# Design review: a minibinder against a Ktedonobacteria glutaredoxin family protein

The target was a glutaredoxin family protein from Ktedonobacteria.

Target sequence: MSDKVTFYTKAGCHLCDDARDMLDDIAAQKSFELTEIDIRKDLTLFEQYRYRIPVVVLNETIVAEGRIDYSDLANAFHI

Starting binder sequence: NKMEEAKRITINFLIELYKKFKKLGDTEIVDFIKRYYKDLQKLDPHKQLEIAEDVIVILEAKGYNSPKLMSYVKKFIQLLKEALNQ

In silico complex, binder last:
């Protein structure tokens, strides 16, 4: 029943670092499983996400991508 | 000018990479190179450098990590840096 989060990112991405900090803040308030995926490790993921990262998937639904606003992301987690 | 030189260096690199991987028969890499070429021609050269560095990681992830290939890609990146940092 715990929430599952997949976070598509890459090293050196400033927007991705910001989103990661937001996820850390949310994790302090609500439990979830985090899988962090560097898109450069898979050509299909790179083609799909390279202009969209960071991408946050909560329970198989994309809830935020690109320039993520904290309040929008927190709302998706119902906090 | 430096922007035109950087674009020419990048185009030449992608053409040679395309020829190599077409000969090797890796259609997935060939399709990636074609899309990268299309996108890269529209990007400023500094963004082109960032993407070129990602190509190293992508090639290694696909298992293309021979010293000869990696040296070729790194030489391209150095030429691009030189064209942009003058």
């Amino acid at each position: 029943m715990s929430d599952k989060v997949t976070f598509y990112t890459k090293a050196g991405c400033h927007l991705c670092d910001d989103a990661r900090d937001m996820l850390d803040d949310i994790a302090a308030q609500k439990s979830f499983e985090l899988t962090e995926i560097d898109i450069r490790k898979d050509l299909t993921l790179f083609e799909q996400y390279r202009y969209r990262i960071p991408v946050v998937v909560l329970n198989e639904t994309i809830v935020a991508e690109g320039r993520i606003d904290y309040s929008d992301l927190a709302n998706a987690f119902h906090i | 000018n430096k922007m035109e030189e950087a674009k020419r260096i990048t185009i030449n690199f992608l053409i040679e990479l395309y020829k190599k991987f077409k000969k090797l028969g890796d259609t997935e890499i060939v399709d990636f190179i074609k899309r990268y070429y299309k996108d890269l021609q529209k990007l400023d050269p500094h963004k082109q450098l960032e993407i070129a560095e990602d190509v190293i990681v992508i090639l290694e992830a696909k298992g293309y990590n021979s010293p000869k290939l990696m040296s070729y890609v790194k030489k391209f990146i150095q030429l691009l840096k030189e064209a942009l940092n003058q």

All structures and binding outcomes here were computed rather than measured.

## K62R

K62R was predicted to be favorable for binding. The starting design had no reliable placement on the target, whereas this candidate docked with Arg62, on binder helix 3, just grazing target Leu43. So marginal a contact did not explain the gain. The candidate became the parent, the design on which further substitutions were made.

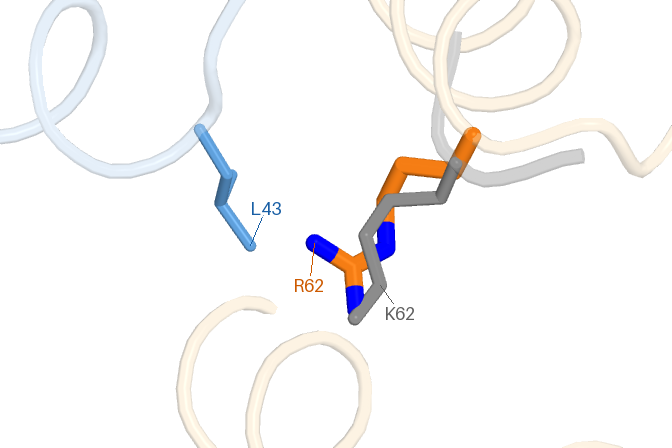
K62R beside target Leu43, with the old side chain in gray, the new one in orange and the target residue in blue. Here and below, any dashes link polar atoms that lie close in one sampled model; the description keeps to bonds found in a majority of the models.

## E28A+R35A

The computed binding call for E28A+R35A was a loss. On the parent's helix 2, Glu28 brushed target Leu43 and Arg35 formed a salt bridge with target Glu47. With both cut back to alanine, the binder no longer docked convincingly. Losing the charge pair was the likelier cause, though neither substitution was tested alone. The parent was kept.

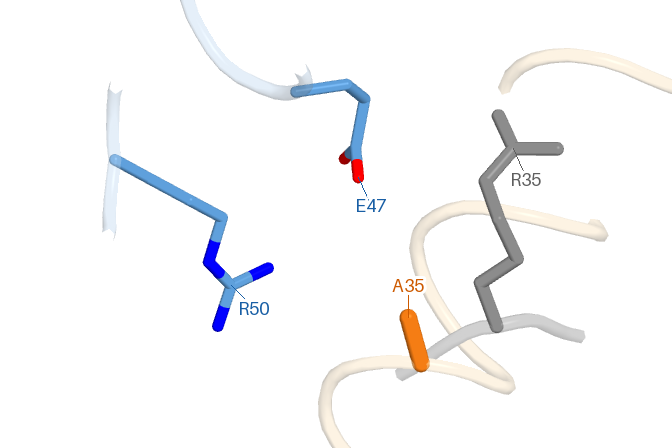
R35A with target Glu47 and Arg50.

## V57L

Variant V57L had much lower predicted affinity than the parent. Val57 on binder helix 3 had rested against target Arg40, and leucine left the binding mode unresolved. Leucine is longer and branches farther from the backbone, so its shape may have fitted poorly beside the arginine. Valine stayed.

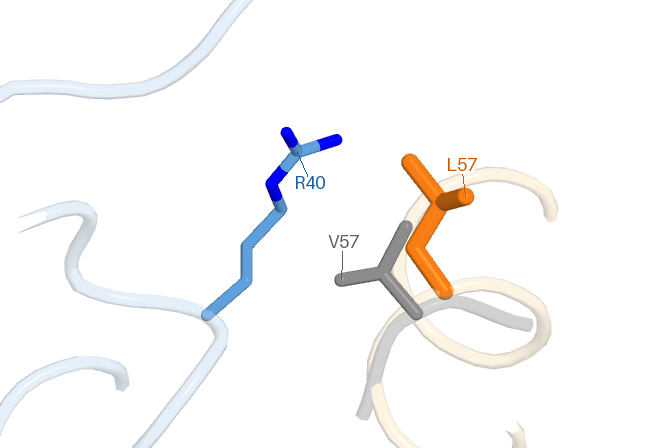
V57L with target Arg40.

## I58L+R62K

I58L+R62K seemed to hurt modelled binding. On binder helix 3, Ile58 had nestled among target Arg40, Leu43 and Phe46, with Arg62 at the edge of that leucine. The candidate could not be placed reliably and was dropped. Because it restored the lysine of the equally unsettled starting design, the loss could not be assigned to Leu58.

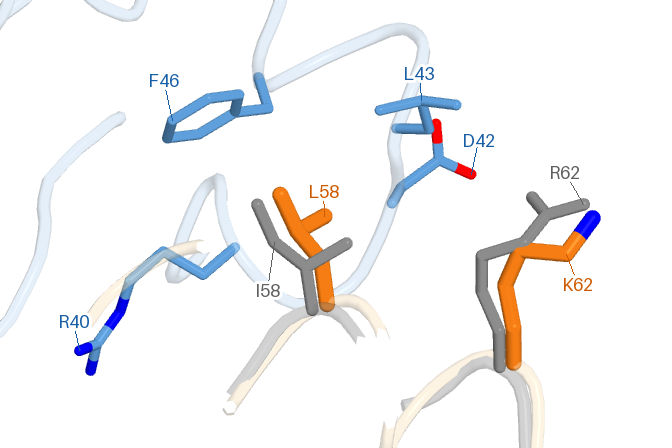
I58L+R62K with target Arg40, Asp42, Leu43 and Phe46.

## I51F+I58V

I51F+I58V was favorable for predicted binding. Ile51 on binder helix 3 had made no lasting contact, but phenylalanine reached target Phe46 and Arg50, both suitable partners for an aromatic ring. Binder Val58, though smaller than isoleucine, still met target Arg40, Leu43 and Phe46. The added ring, an easier fit at position 58, or both may have helped. The pair was carried forward.

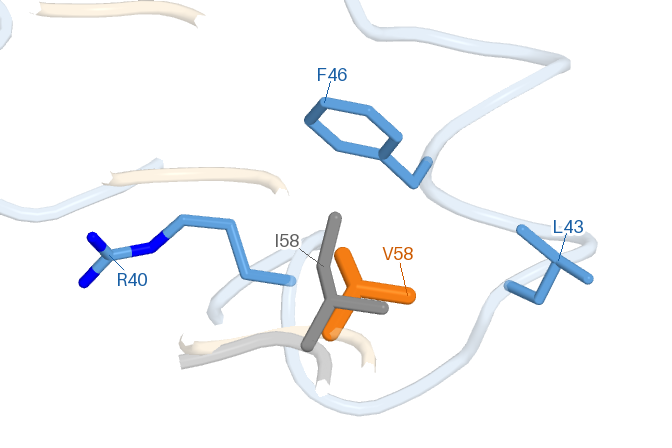
I58V with target Arg40, Leu43 and Phe46.

## D54S+A61S

The binding prediction for D54S+A61S was a large loss. Asp54 on binder helix 3 had lain against target Lys10, Arg40 and Phe46, forming salt bridges with both basic residues, while binder Ala61 touched target Lys41. No dependable complex emerged with the serines, and the parent stood. Serine cannot replace aspartate's charge, which probably mattered, although a polar group at position 61 could also have contributed.

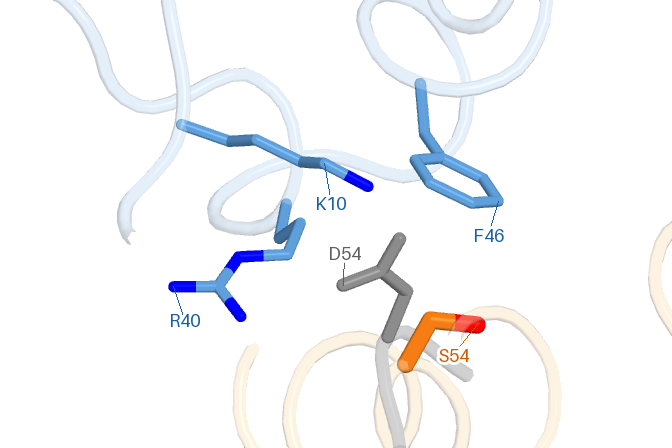
D54S, laid onto the parent's pose, with target Lys10, Arg40 and Phe46.

## D54G+V58L

Expected affinity for D54G+V58L was far below the parent's. Glycine removed the binder's salt bridges to target Lys10 and Arg40, and it also tends to destabilize helices. Leucine added bulk where binder Val58 had fitted against target Arg40, Leu43 and Phe46. Either could have accounted for the uncertain docking that followed, and neither was retained.

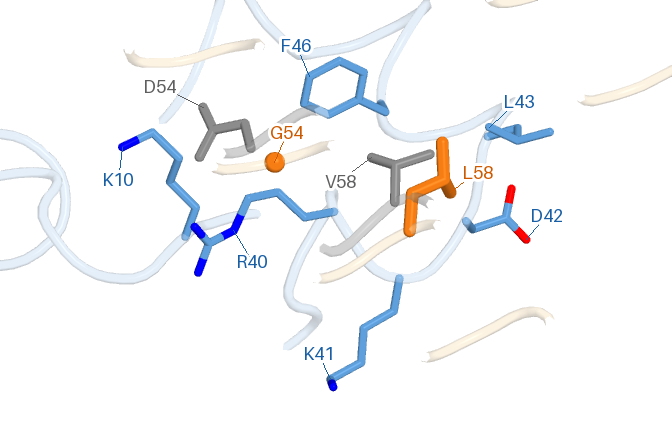
D54G+V58L with target Lys10, Arg40, Lys41, Asp42, Leu43 and Phe46.

## A6S+I56L

A6S+I56L seemed not to matter for predicted binding. Neither position 6 on binder helix 1 nor position 56 on helix 3 engaged the target consistently, before or after. Elsewhere, binder Val58 lost its contact with target Leu43 at no evident net cost. The parent remained unchanged.

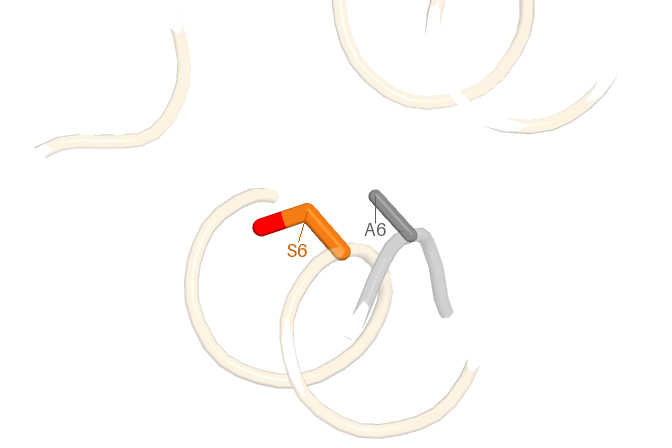
A6S, with no target residue close enough to draw.

## M3E+F32I+D54G

M3E+F32I+D54G was strongly unfavorable for computed binding. Met3 on binder helix 1 had no regular target partner, but Phe32 on helix 2 had covered target Leu43, Phe46 and Glu47. The candidate gave up that ring along with the salt bridges of binder Asp54, found no settled placement and was discarded. These interface losses were plausible causes, but their shares could not be separated.

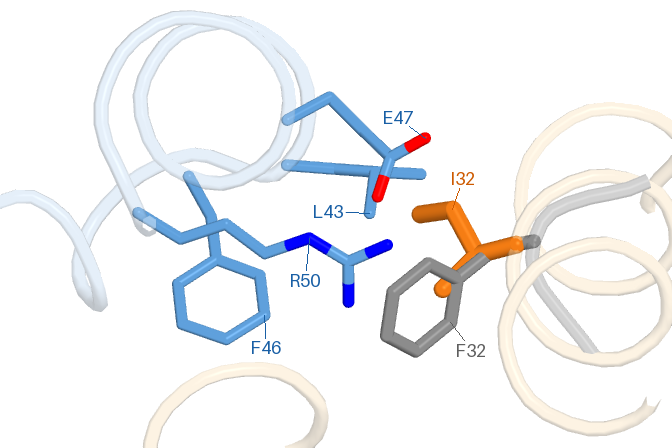
F32I, laid onto the parent's pose, with target Leu43, Phe46, Glu47 and Arg50.

## E5K+Q41D+V55I

The modelled binding call for E5K+Q41D+V55I was a gain. Binder positions 5 and 41, on helices 1 and 2, remained without steady partners, while Ile55 on helix 3 made a glancing contact with target Phe46 that valine had lacked. Binder Arg35 gained packing against target Glu47, but binder Asp39 lost a salt bridge to target Arg50 and a hydrogen bond to target Tyr51. This mixed exchange did not clearly explain the improvement. All three substitutions entered the parent.

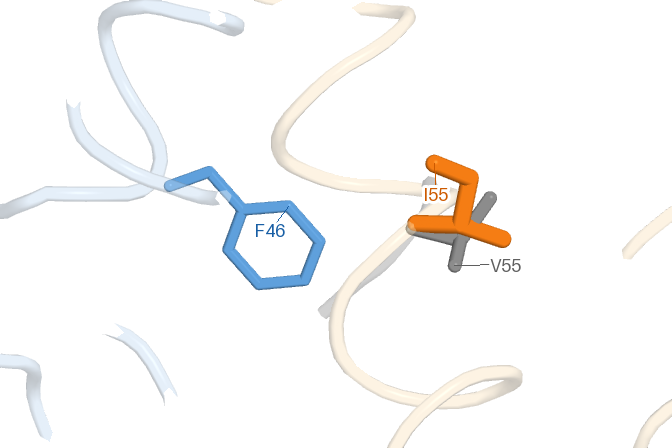
V55I with target Phe46.

## A6S+L43I

Variant A6S+L43I had higher predicted affinity than the parent and replaced it. Binder position 6 again made no persistent contact. The binder's own Leu43, in a loop, had leaned on target Tyr51, which isoleucine only skimmed, so the contacts offered no reason for the gain. The neutral result for A6S+I56L pointed tentatively to L43I, without isolating it.

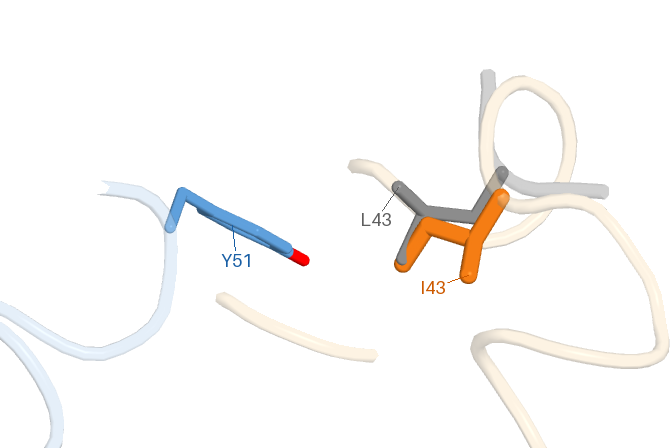
Binder L43I with target Tyr51.

## V58F

V58F appeared to hurt predicted binding severely. Binder Val58 had sat among target Arg40, Leu43 and Phe46, and with phenylalanine there was no trustworthy docking. As a lone substitution, it suggested that the site had room for a compact branched side chain but not an aromatic ring. Valine was kept.

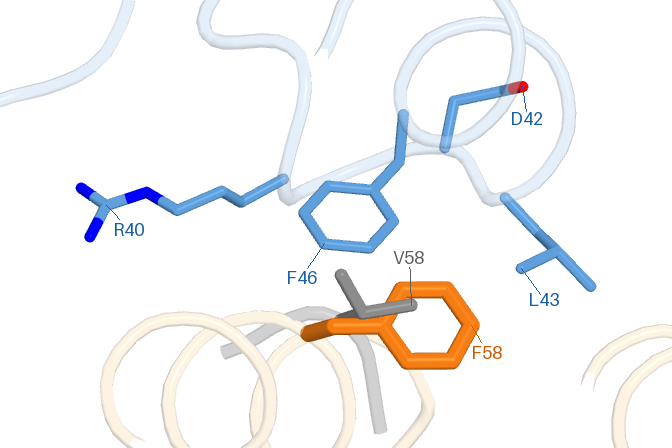
V58F with target Arg40, Asp42, Leu43 and Phe46.

## F32I+R62K

F32I+R62K was predicted to be highly unfavorable for binding. Binder Ile32 still met target Leu43 and Glu47 but, unlike phenylalanine, did not reach target Phe46. Closer contact of binder Lys62 and Glu28 with target Leu43 did not compensate. The lost aromatic pairing was a reasonable explanation, but the candidate also reversed the earlier favorable K62R. It was set aside.

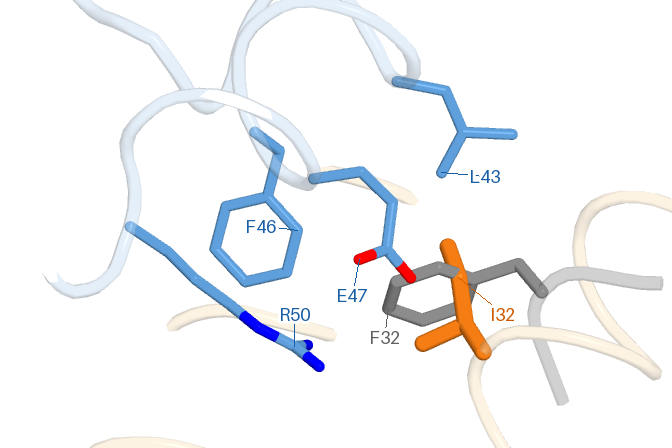
F32I with target Leu43, Phe46, Glu47 and Arg50.

## N12D+V57I

The computed binding call for N12D+V57I was essentially no change, and the parent stayed. Position 12 on binder helix 1 had no stable contact in either form, and Ile57 lay against target Arg40 as valine had. Set beside V57L, this suggested that position 57 tolerated extra bulk if the side chain kept its branch at the beta carbon.

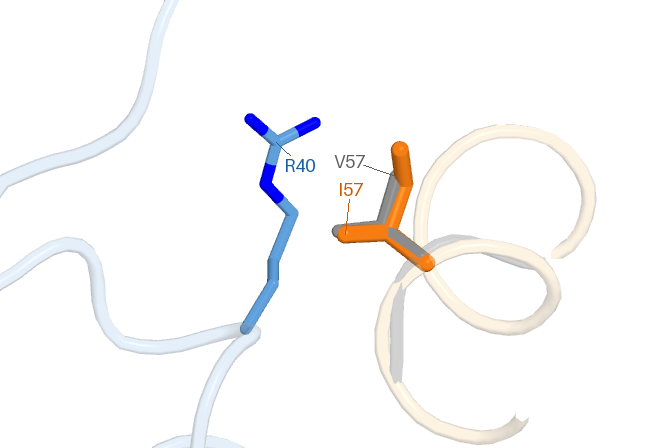
V57I with target Arg40.

## I43W+R62L

Modelled affinity for I43W+R62L was much lower than the parent's. In the binder loop, Ile43 had scarcely reached target Tyr51, whereas tryptophan pressed against target Arg50 and Tyr51 and hydrogen-bonded to the tyrosine. Binder Leu62 brushed target Leu43 much as arginine had. The richer contacts did not explain the loss, which may have reflected a less visible role for Arg62 or a cost of accommodating tryptophan. Neither substitution was adopted.

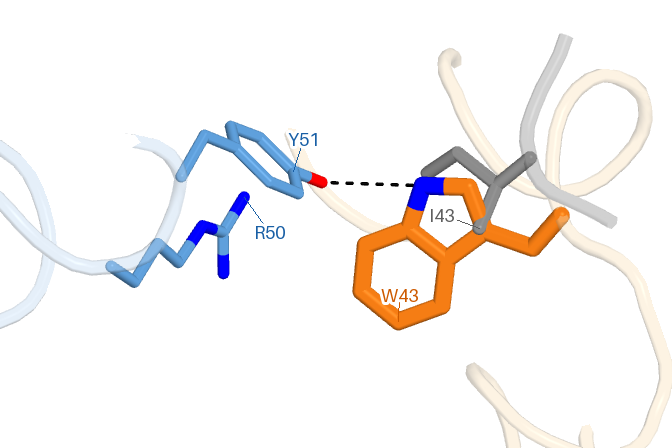
I43W with target Arg50 and Tyr51.

## F32L+D54S

F32L+D54S seemed to do great harm to predicted binding. Leucine replaced the binder ring that had spanned target Leu43, Phe46 and Glu47, while serine removed the charge paired with target Lys10 and Arg40. The candidate lacked a well-defined complex and was rejected. This agreed with earlier losses involving these positions, again without separating their effects.

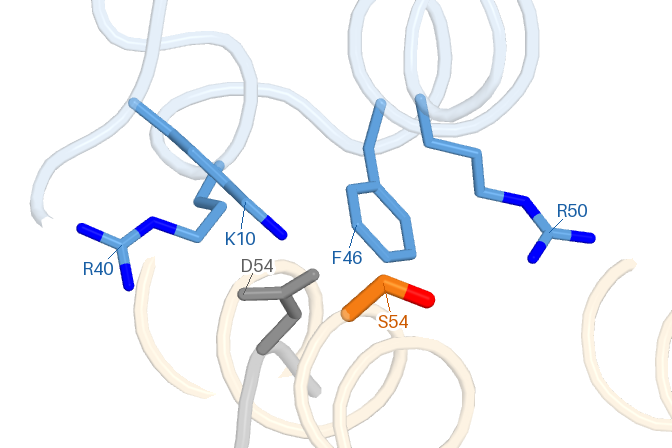
D54S, laid onto the parent's pose, with target Lys10, Arg40, Phe46 and Arg50.

## E53R+V57R

E53R+V57R was very unfavorable for modelled binding. On binder helix 3, Glu53 had lightly touched target Arg40 and Val57 had rested against it. The candidate docked differently, with neither new arginine holding a contact. Repulsion from target Arg40 was a plausible cause, as was crowding at position 57. The parent was retained.

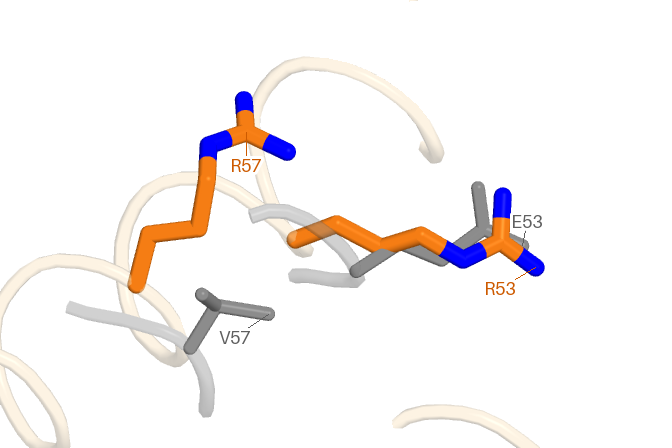
E53R+V57R, with the old binder laid onto the new pose and no target residue close enough to draw.

## The final design and what the predictions favored

The best design came from the A6S+L43I candidate and carried E5K+A6S+Q41D+L43I+I51F+V55I+I58V+K62R. It was predicted to bind far better than the starting design, with a confidently modelled interface.

Final binder sequence: NKMEKSKRITINFLIELYKKFKKLGDTEIVDFIKRYYKDLDKIDPHKQLEFAEDIIVVLEARGYNSPKLMSYVKKFIQLLKEALNQ

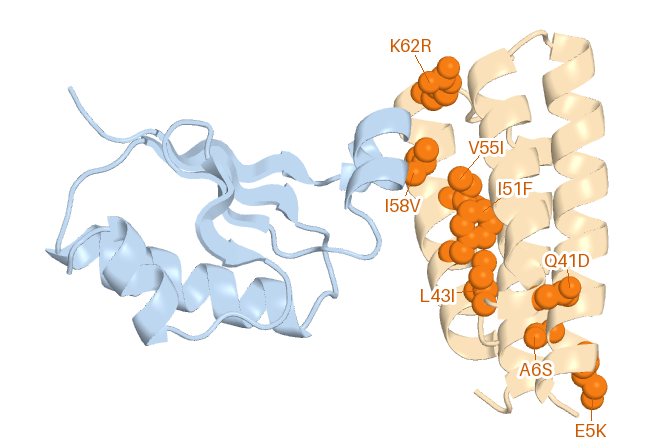
The final complex, with the target in pale blue, the binder in pale orange and side chains that differ from the start as orange spheres.

The predictions favored a binder whose helices 2 and 3 covered target Leu43 and Phe46 with well-fitted hydrophobic side chains: an aromatic ring at position 32, compact valine at 58 and possibly another ring at 51. Beside target Arg40, binder position 57 suited valine or isoleucine.

Around that patch they favored complementary charges, with binder Asp54 bridging target Lys10 and Arg40, and binder Arg35 pairing with target Glu47. The evidence for positions 32, 35, 51 and 54 came only from combined substitutions, whereas binder Arg62 helped on its own despite minimal contact. Binder Tyr36, Glu50 and Ala61 completed the interface against target Arg50, Lys10 and Lys41, respectively, but were never tested individually.

The predictions argued against leucine at binder position 57, phenylalanine at 58, removal of the ring at 32 or the acid at 54, and positive charges facing target Arg40. Added contacts alone were an unreliable guide to better predicted binding.